A minibinder against a rhodanese-like domain

The surface our binder covers has a helix displaying leucine and isoleucine side chains beside an arginine, a loop offering valine and methionine, and a more polar loop with glutamine, histidine and arginine. It belongs to a rhodanese-like domain-containing protein from Gammaproteobacteria.

Here is the target: MPEGNYAGDLTCQEAWDVLTNDPTAVLVDVRTRIEWQLIGKPDLASVNKEPLYLQWVTMEGINPHFIEELKAQLVEKGVARDAPIIFMCQSGGRSRMSAMQCMEQGYSNCYNLAEGFEGALDEQQHRNSINGWKVAGLPWTQS

And here is the starting minibinder, 63 residues long: VDKKLFKEAIKLFKRAMPLIEKSDGTFYKKFEKFYKDFLKNPDKIDEKELIEQLKELIVLYEN

Computed backbone of the complex, before any changes:
Amino acid sequence: MPEGNYAGDLTCQEAWDVLTNDPTAVLVDVRTRIEWQLIGKPDLASVNKEPLYLQWVTMEGINPHFIEELKAQLVEKGVARDAPIIFMCQSGGRSRMSAMQCMEQGYSNCYNLAEGFEGALDEQQHRNSINGWKVAGLPWTQS
Amino acid sequence: VDKKLFKEAIKLFKRAMPLIEKSDGTFYKKFEKFYKDFLKNPDKIDEKELIEQLKELIVLYEN
């Protein structure tokens, strides 16, 4: 990407600091709903927030309604155009694309949580050992 | 339990399982348990929603 088409990458701790210290900041989890169910979800209750949820991938491929639904959710929640908006997926790929699309819509502070919820795969193809939301010790729930 | 939807869900689980196994060992263990739980108590899950979720997962792991 030749230009910061999004505001930048954040570690999990940097994202947490933004969410804690900026009352306008929001987190958008762009994983699939089965990932939310089987892996768990970030828990923002201690900072008096609730994540926004919007799948980057649906059974149709890349979600053809992603931008329409994103804007609807941001407007509904009153998210200002200069508010920090942090996108998260499993390990930073889908969320980087999501941040770029949000920037194209005139939101000036769209970040990618580069570590994601589960972080990178280790040598044994396991997650939650190198980096990510759970490794960072951040609160999360599982149903 | 709708027998047609149940059979379709089984097909999708079996298609998804090797894709996930090759790509993500941690998620594979959770997915395998989910499959076993579904077989044990299929009435606990909305089968139409499950079918959509499984298709989404296949799309995610094939692309």

Every structure and binding effect we discuss is computed, not measured. Mutations are always in the binder, and each set is made on the running best, initially the starting design.

1. We begin with phenylalanine 34 to asparagine, glutamate 56 to alanine and leucine 60 to phenylalanine. Predicted engagement falls sharply. Originally, Phe34 rests against target Ile34 and Leu38, Glu56 pairs with target Arg33, and Leu60 meets target Val57 and Arg94. The variant cannot be placed reliably, so we cannot single out a cause.

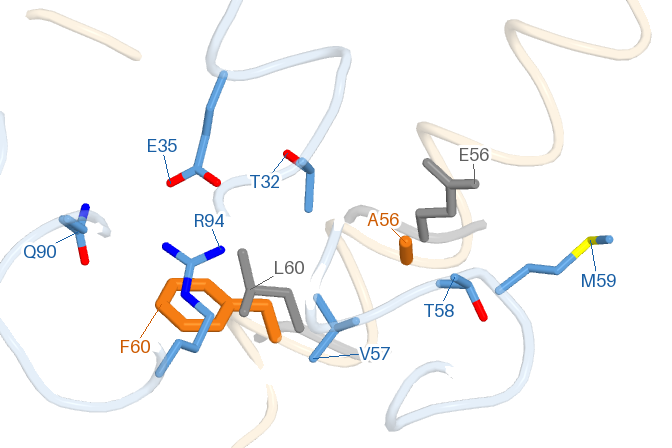
Glutamate 56 to alanine and leucine 60 to phenylalanine near target Val57, Met59 and Arg94, with old side chains gray, new ones orange and target residues blue. These views use one predicted model apiece and draw its polar contacts as dashes; the discussion ignores those that don't recur across predictions.

2. With lysine 22 to glutamine, phenylalanine 34 to leucine and glutamate 52 to aspartate, the modelled interaction is greatly weakened. Position 22 keeps its backbone hydrogen bond to target Gln125. But the new leucine only grazes target Ile34 and Leu38, and Asp52 loses the salt bridge to target Arg33. Both smaller side chains may lack reach.

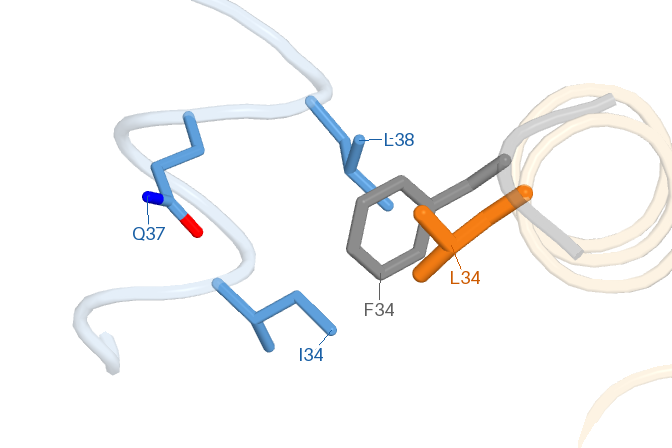
Phenylalanine 34 to leucine, beside target Ile34, Gln37 and Leu38.

3. The variant with threonine 26 to asparagine, phenylalanine 27 to methionine and valine 59 to alanine is predicted to bind far more weakly. Met27 still covers target Leu38 and Ile39. Asn26, however, loses threonine's hydrogen bond to the backbone of target Arg127, and Ala59 gives up packing against target Val57 and Met59, probably loosening the hold on both loops.

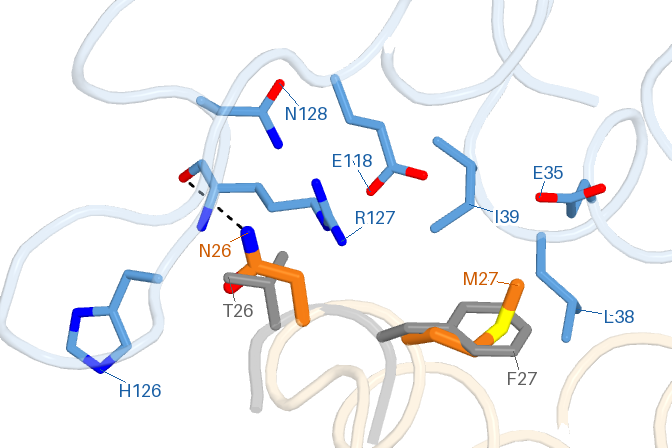
Threonine 26 to asparagine and phenylalanine 27 to methionine, near target Leu38, Ile39 and Arg127.

4. On this prediction, serine 23 to alanine, aspartate 24 to alanine and lysine 30 to histidine would make binding much weaker. No dependable pose emerges. Asp24 is a plausible cause, since alanine can supply neither its salt bridge to target Arg127 nor its hydrogen bond to target Gln90.

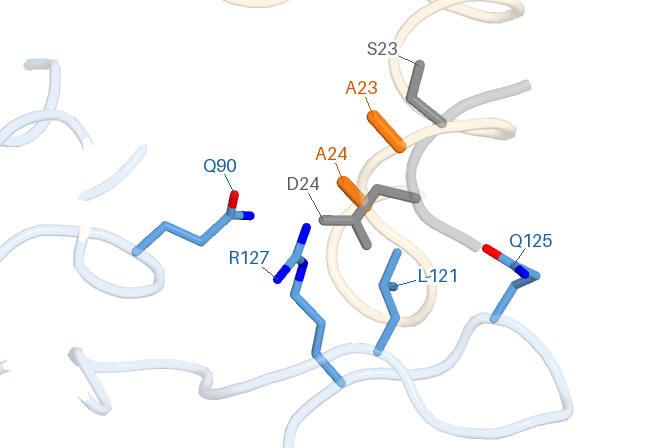
Serine 23 and aspartate 24 to alanine, near target Gln90, Gln125 and Arg127.

5. Now take lysine 11 to arginine and phenylalanine 31 to leucine. Computed engagement is reduced. Position 11 has no lasting contact either way, and position 31 only brushes target Ile34 and Leu38 before and after. Binder Thr26 stops packing against target Arg127, but the mutated residues' own contacts explain little.

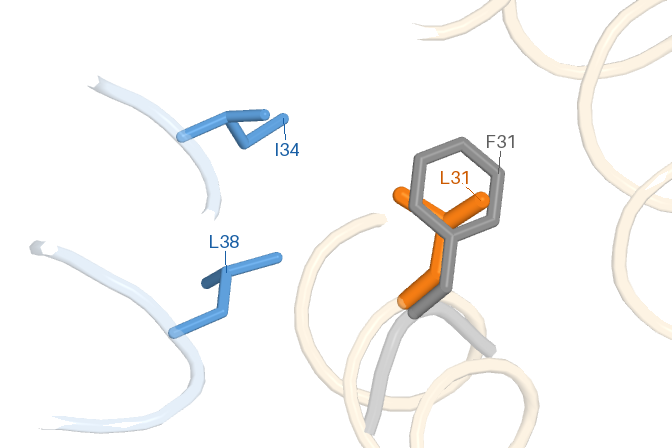
Phenylalanine 31 to leucine, beside target Ile34 and Leu38.

6. With aspartate 24 to arginine, threonine 26 to serine and phenylalanine 34 to methionine, the predicted interaction is weakened. Met34 preserves the packing on target Ile34 and Leu38, but positions 24 and 26 let go of the target, and binder Gly25 loses its backbone bond to target Gln125. The new arginine may be repelled by target Arg127.

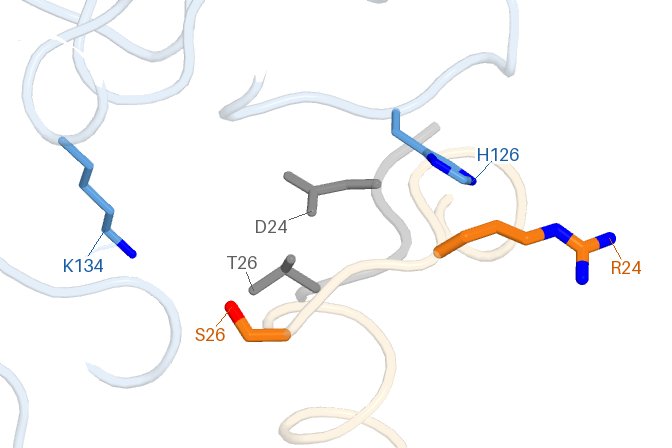
Aspartate 24 to arginine and threonine 26 to serine, with target His126 and Lys134, the old binder overlaid on the new pose.

7. The variant carrying threonine 26 to serine, lysine 30 to arginine and leucine 57 to lysine is expected to be a far weaker binder. Its placement is uncertain. In the running best, Leu57 lies against target Ile34, a greasy neighbour that probably suits a charge poorly, and serine lacks a methyl group that may help Thr26 pack against target Arg127.

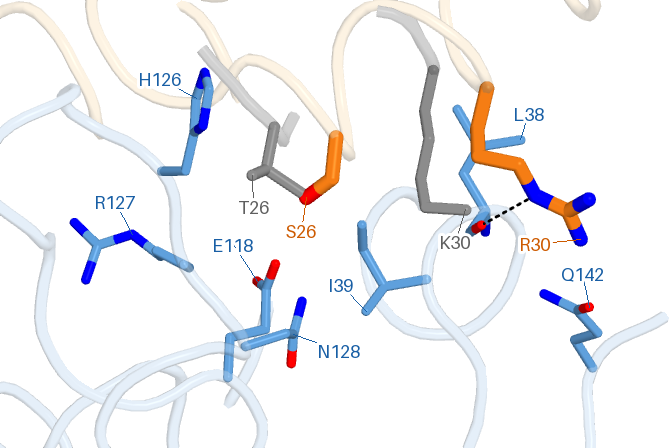
Threonine 26 to serine and lysine 30 to arginine, near target Ile39, Arg127 and Gln142.

8. As modelled, lysine 29 to tyrosine, glutamate 56 to aspartate and valine 59 to alanine would make binding weaker. Tyr29 finds no stable partner. Asp56 retains the links to target Arg33 and Gln55, and trades packing on target Met59 for a hydrogen bond to its backbone. Ala59 no longer packs against target Val57, so thinner hydrophobic cover may be the cost.

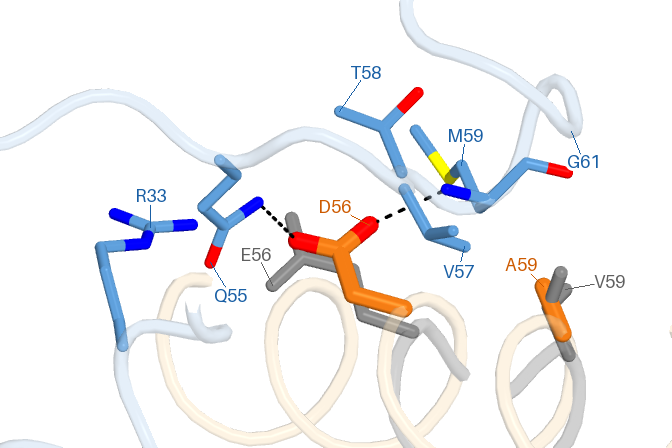
Glutamate 56 to aspartate and valine 59 to alanine, near target Arg33, Val57 and Met59.

9. Next come glycine 25 to lysine, phenylalanine 31 to leucine and glutamate 52 to isoleucine. Predicted engagement improves, and all three carry forward in a new running best. Lys25 keeps the backbone hydrogen bond to target Gln125 and adds packing against target Gln125 and His126. Ile52 gives up the salt bridge to target Arg33 but offers target Met59 a nonpolar partner, while Leu31 stays marginal. Elsewhere, binder Asp24 meets target Leu121, and binder Gln53 exchanges packing on target Arg33 for a hydrogen bond to target Gln37. Added packing plausibly helps, though no mutation is isolated.

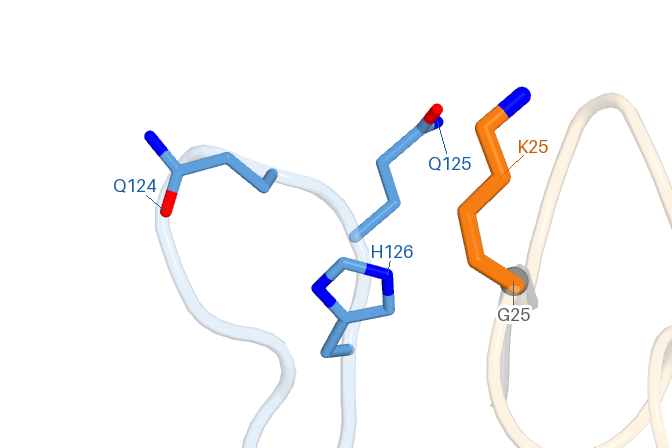
Glycine 25 to lysine, beside target Gln124, Gln125 and His126.

10. With isoleucine 52 to tyrosine and lysine 55 to tryptophan, the computed interaction is severely weakened. Both positions lie against target Met59 before and after, so the contacts leave this unexplained. Two bulky rings might crowd one another.

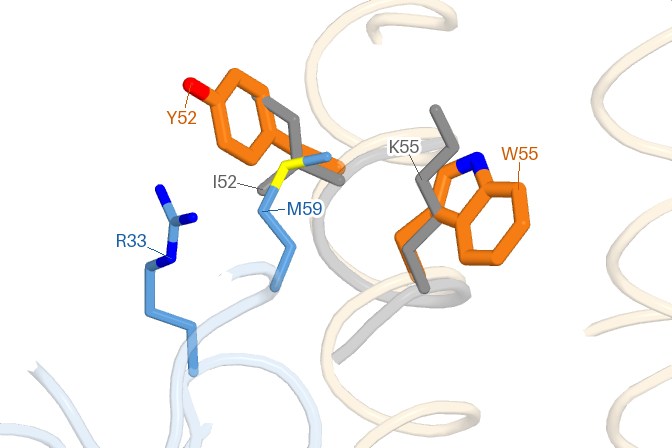
Isoleucine 52 to tyrosine and lysine 55 to tryptophan, near target Arg33 and Met59.

11. Changing phenylalanine 27 to isoleucine and leucine 31 to asparagine gives a much weaker predicted binder, with no trustworthy pose. Phe27 had spread across target Glu35, Leu38 and Ile39. Isoleucine may cover that patch less well, and asparagine, a poor helix former, could unsettle the binder's second helix.

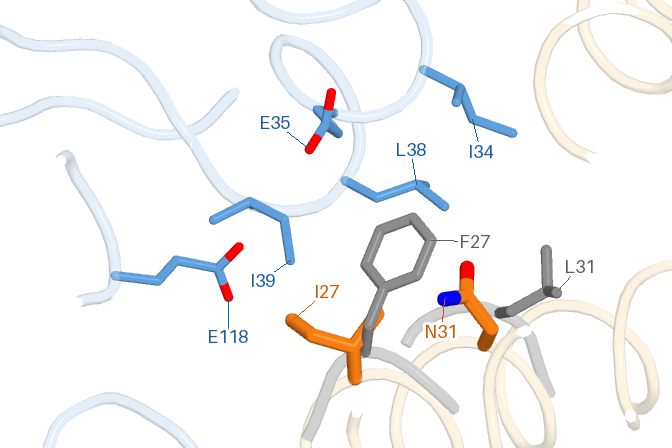
Phenylalanine 27 to isoleucine and leucine 31 to asparagine, overlaid on the earlier pose near target Ile34, Leu38 and Ile39.

12. On this prediction, lysine 29 to glutamate and phenylalanine 34 to tyrosine would make binding stronger, and both join the running best. Tyr34 keeps the ring against target Ile34 and Leu38 and adds a hydrogen bond to target Gln37. Glu29 only skims target His126. Binder Gln53 regains target Arg33, while binder Lys30 slips from target Ile39. The new hydroxyl is an attractive explanation, but the mutations arrive together.

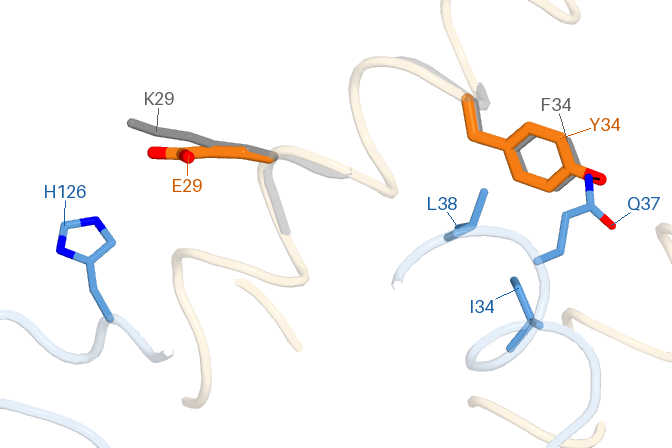
Phenylalanine 34 to tyrosine and lysine 29 to glutamate, near target Ile34, Gln37, Leu38 and His126.

13. Consider aspartate 24 to methionine, phenylalanine 27 to threonine and glutamate 56 to tyrosine. Modelled engagement drops steeply, and the binder's position becomes uncertain. The acidic partners of target Arg127 and Arg33 disappear along with the ring over target Leu38 and Ile39, and any of these losses could matter.

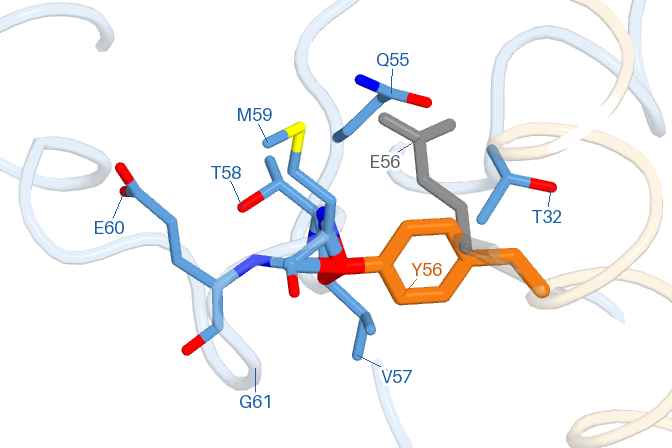
Glutamate 56 to tyrosine, near target Gln55, Thr58 and Met59.

14. With aspartate 24 to serine, glutamate 49 to lysine and leucine 60 to methionine, the predicted interaction is greatly weakened. Ser24 loses the salt bridge to target Arg127, and Lys49 loses the one to target Arg33. Met60 keeps target Arg94 but swaps target Val57 for Thr32. Lost charge pairing is a likely contributor.

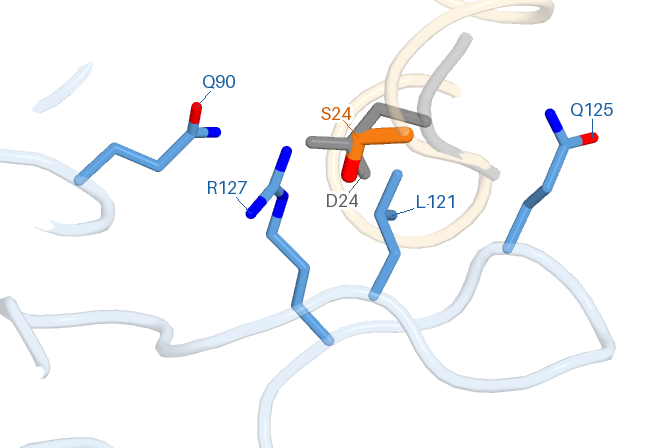
Aspartate 24 to serine, near target Gln90, Leu121 and Arg127.

15. The variant with lysine 30 to arginine, leucine 31 to isoleucine and isoleucine 52 to lysine is computed to bind far more weakly. Arg30 gains a hydrogen bond to target Gln142, and Ile31 remains peripheral. But position 52 and binder Gln53 stop packing against target Arg33, and binder Glu56 loses its salt bridge there. Perhaps Lys52 repels that arginine.

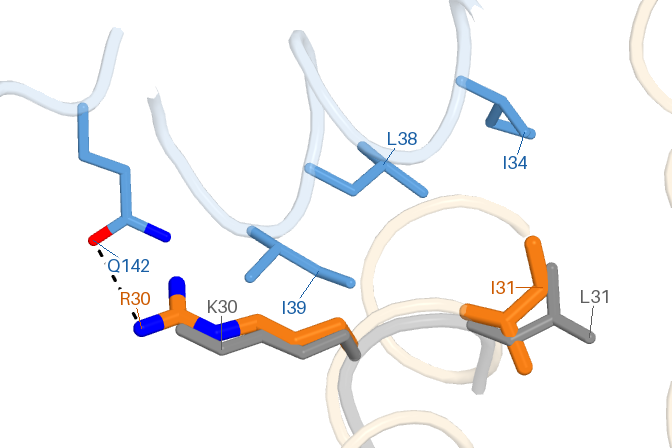
Lysine 30 to arginine and leucine 31 to isoleucine, near target Leu38, Ile39 and Gln142.

16. As predicted here, isoleucine 52 to proline and glutamine 53 to tyrosine would make binding much weaker. There is no reliable pose to inspect. Proline probably distorts the binder's third helix, and tyrosine may not fit where Gln53 sits among target Arg33, Ile34 and Gln37.

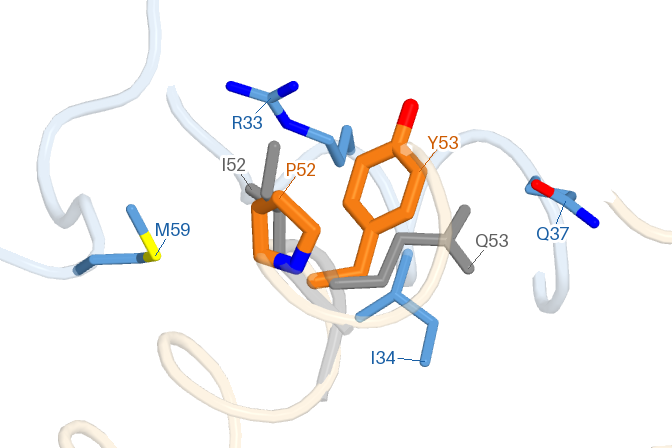
Isoleucine 52 to proline and glutamine 53 to tyrosine, overlaid on the earlier pose near target Arg33, Gln37 and Met59.

17. Take aspartate 24 to tyrosine and threonine 26 to histidine. Predicted engagement is greatly reduced. Tyr24 hydrogen-bonds to target Glu118 and still lies against target Arg127, but cannot form the salt bridge. His26 holds no consistent contact, and binder Lys22 loses its bond to target Gln125. A new hydrogen bond from binder Tyr61 to target Gln90 apparently does not compensate.

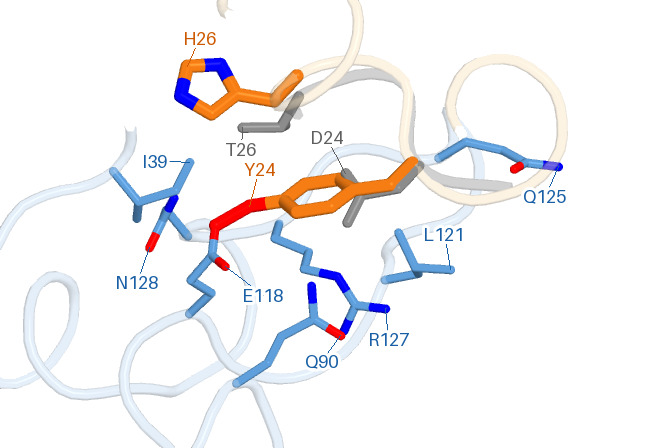
Aspartate 24 to tyrosine and threonine 26 to histidine, near target Gln90, Glu118 and Arg127.

The best overall is design 12, predicted to bind far better than the start. It carries glycine 25 to lysine, lysine 29 to glutamate, phenylalanine 31 to leucine, phenylalanine 34 to tyrosine and glutamate 52 to isoleucine.

Here is its sequence: VDKKLFKEAIKLFKRAMPLIEKSDKTFYEKLEKYYKDFLKNPDKIDEKELIIQLKELIVLYEN

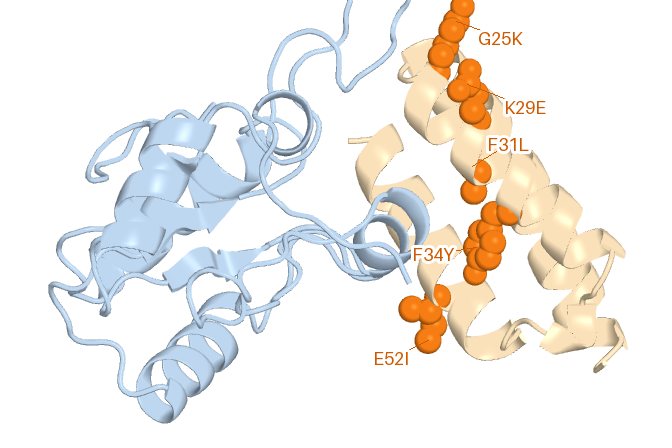
The final complex, target pale blue and binder pale orange, with side chains that differ from the start as orange spheres.

So what does this target want? Since mutations always come in groups, each preference is an inference. At the polar loop, the predictions favor binder Asp24 and Thr26, an acid and a small branched hydrogen-bonder, against target Arg127, with the long side chain of binder Lys25 along target Gln125 and His126.

Over the helix bearing target Ile34, Leu38 and Ile39, they favor aromatic and nonpolar cover from binder Phe27, Tyr34 and Leu57, with binder Tyr34 and Gln53 hydrogen-bonding to target Gln37. Along the binder's third helix, they favor acids at 49 and 56 for target Arg33, and aliphatic residues at 52, 59 and 60 for target Val57 and Met59.

The predictions disfavor designs that remove Asp24, put positive charge near target Arg33 or Arg127, shrink the packing side chains, crowd target Met59 with large rings, or place proline in the third helix.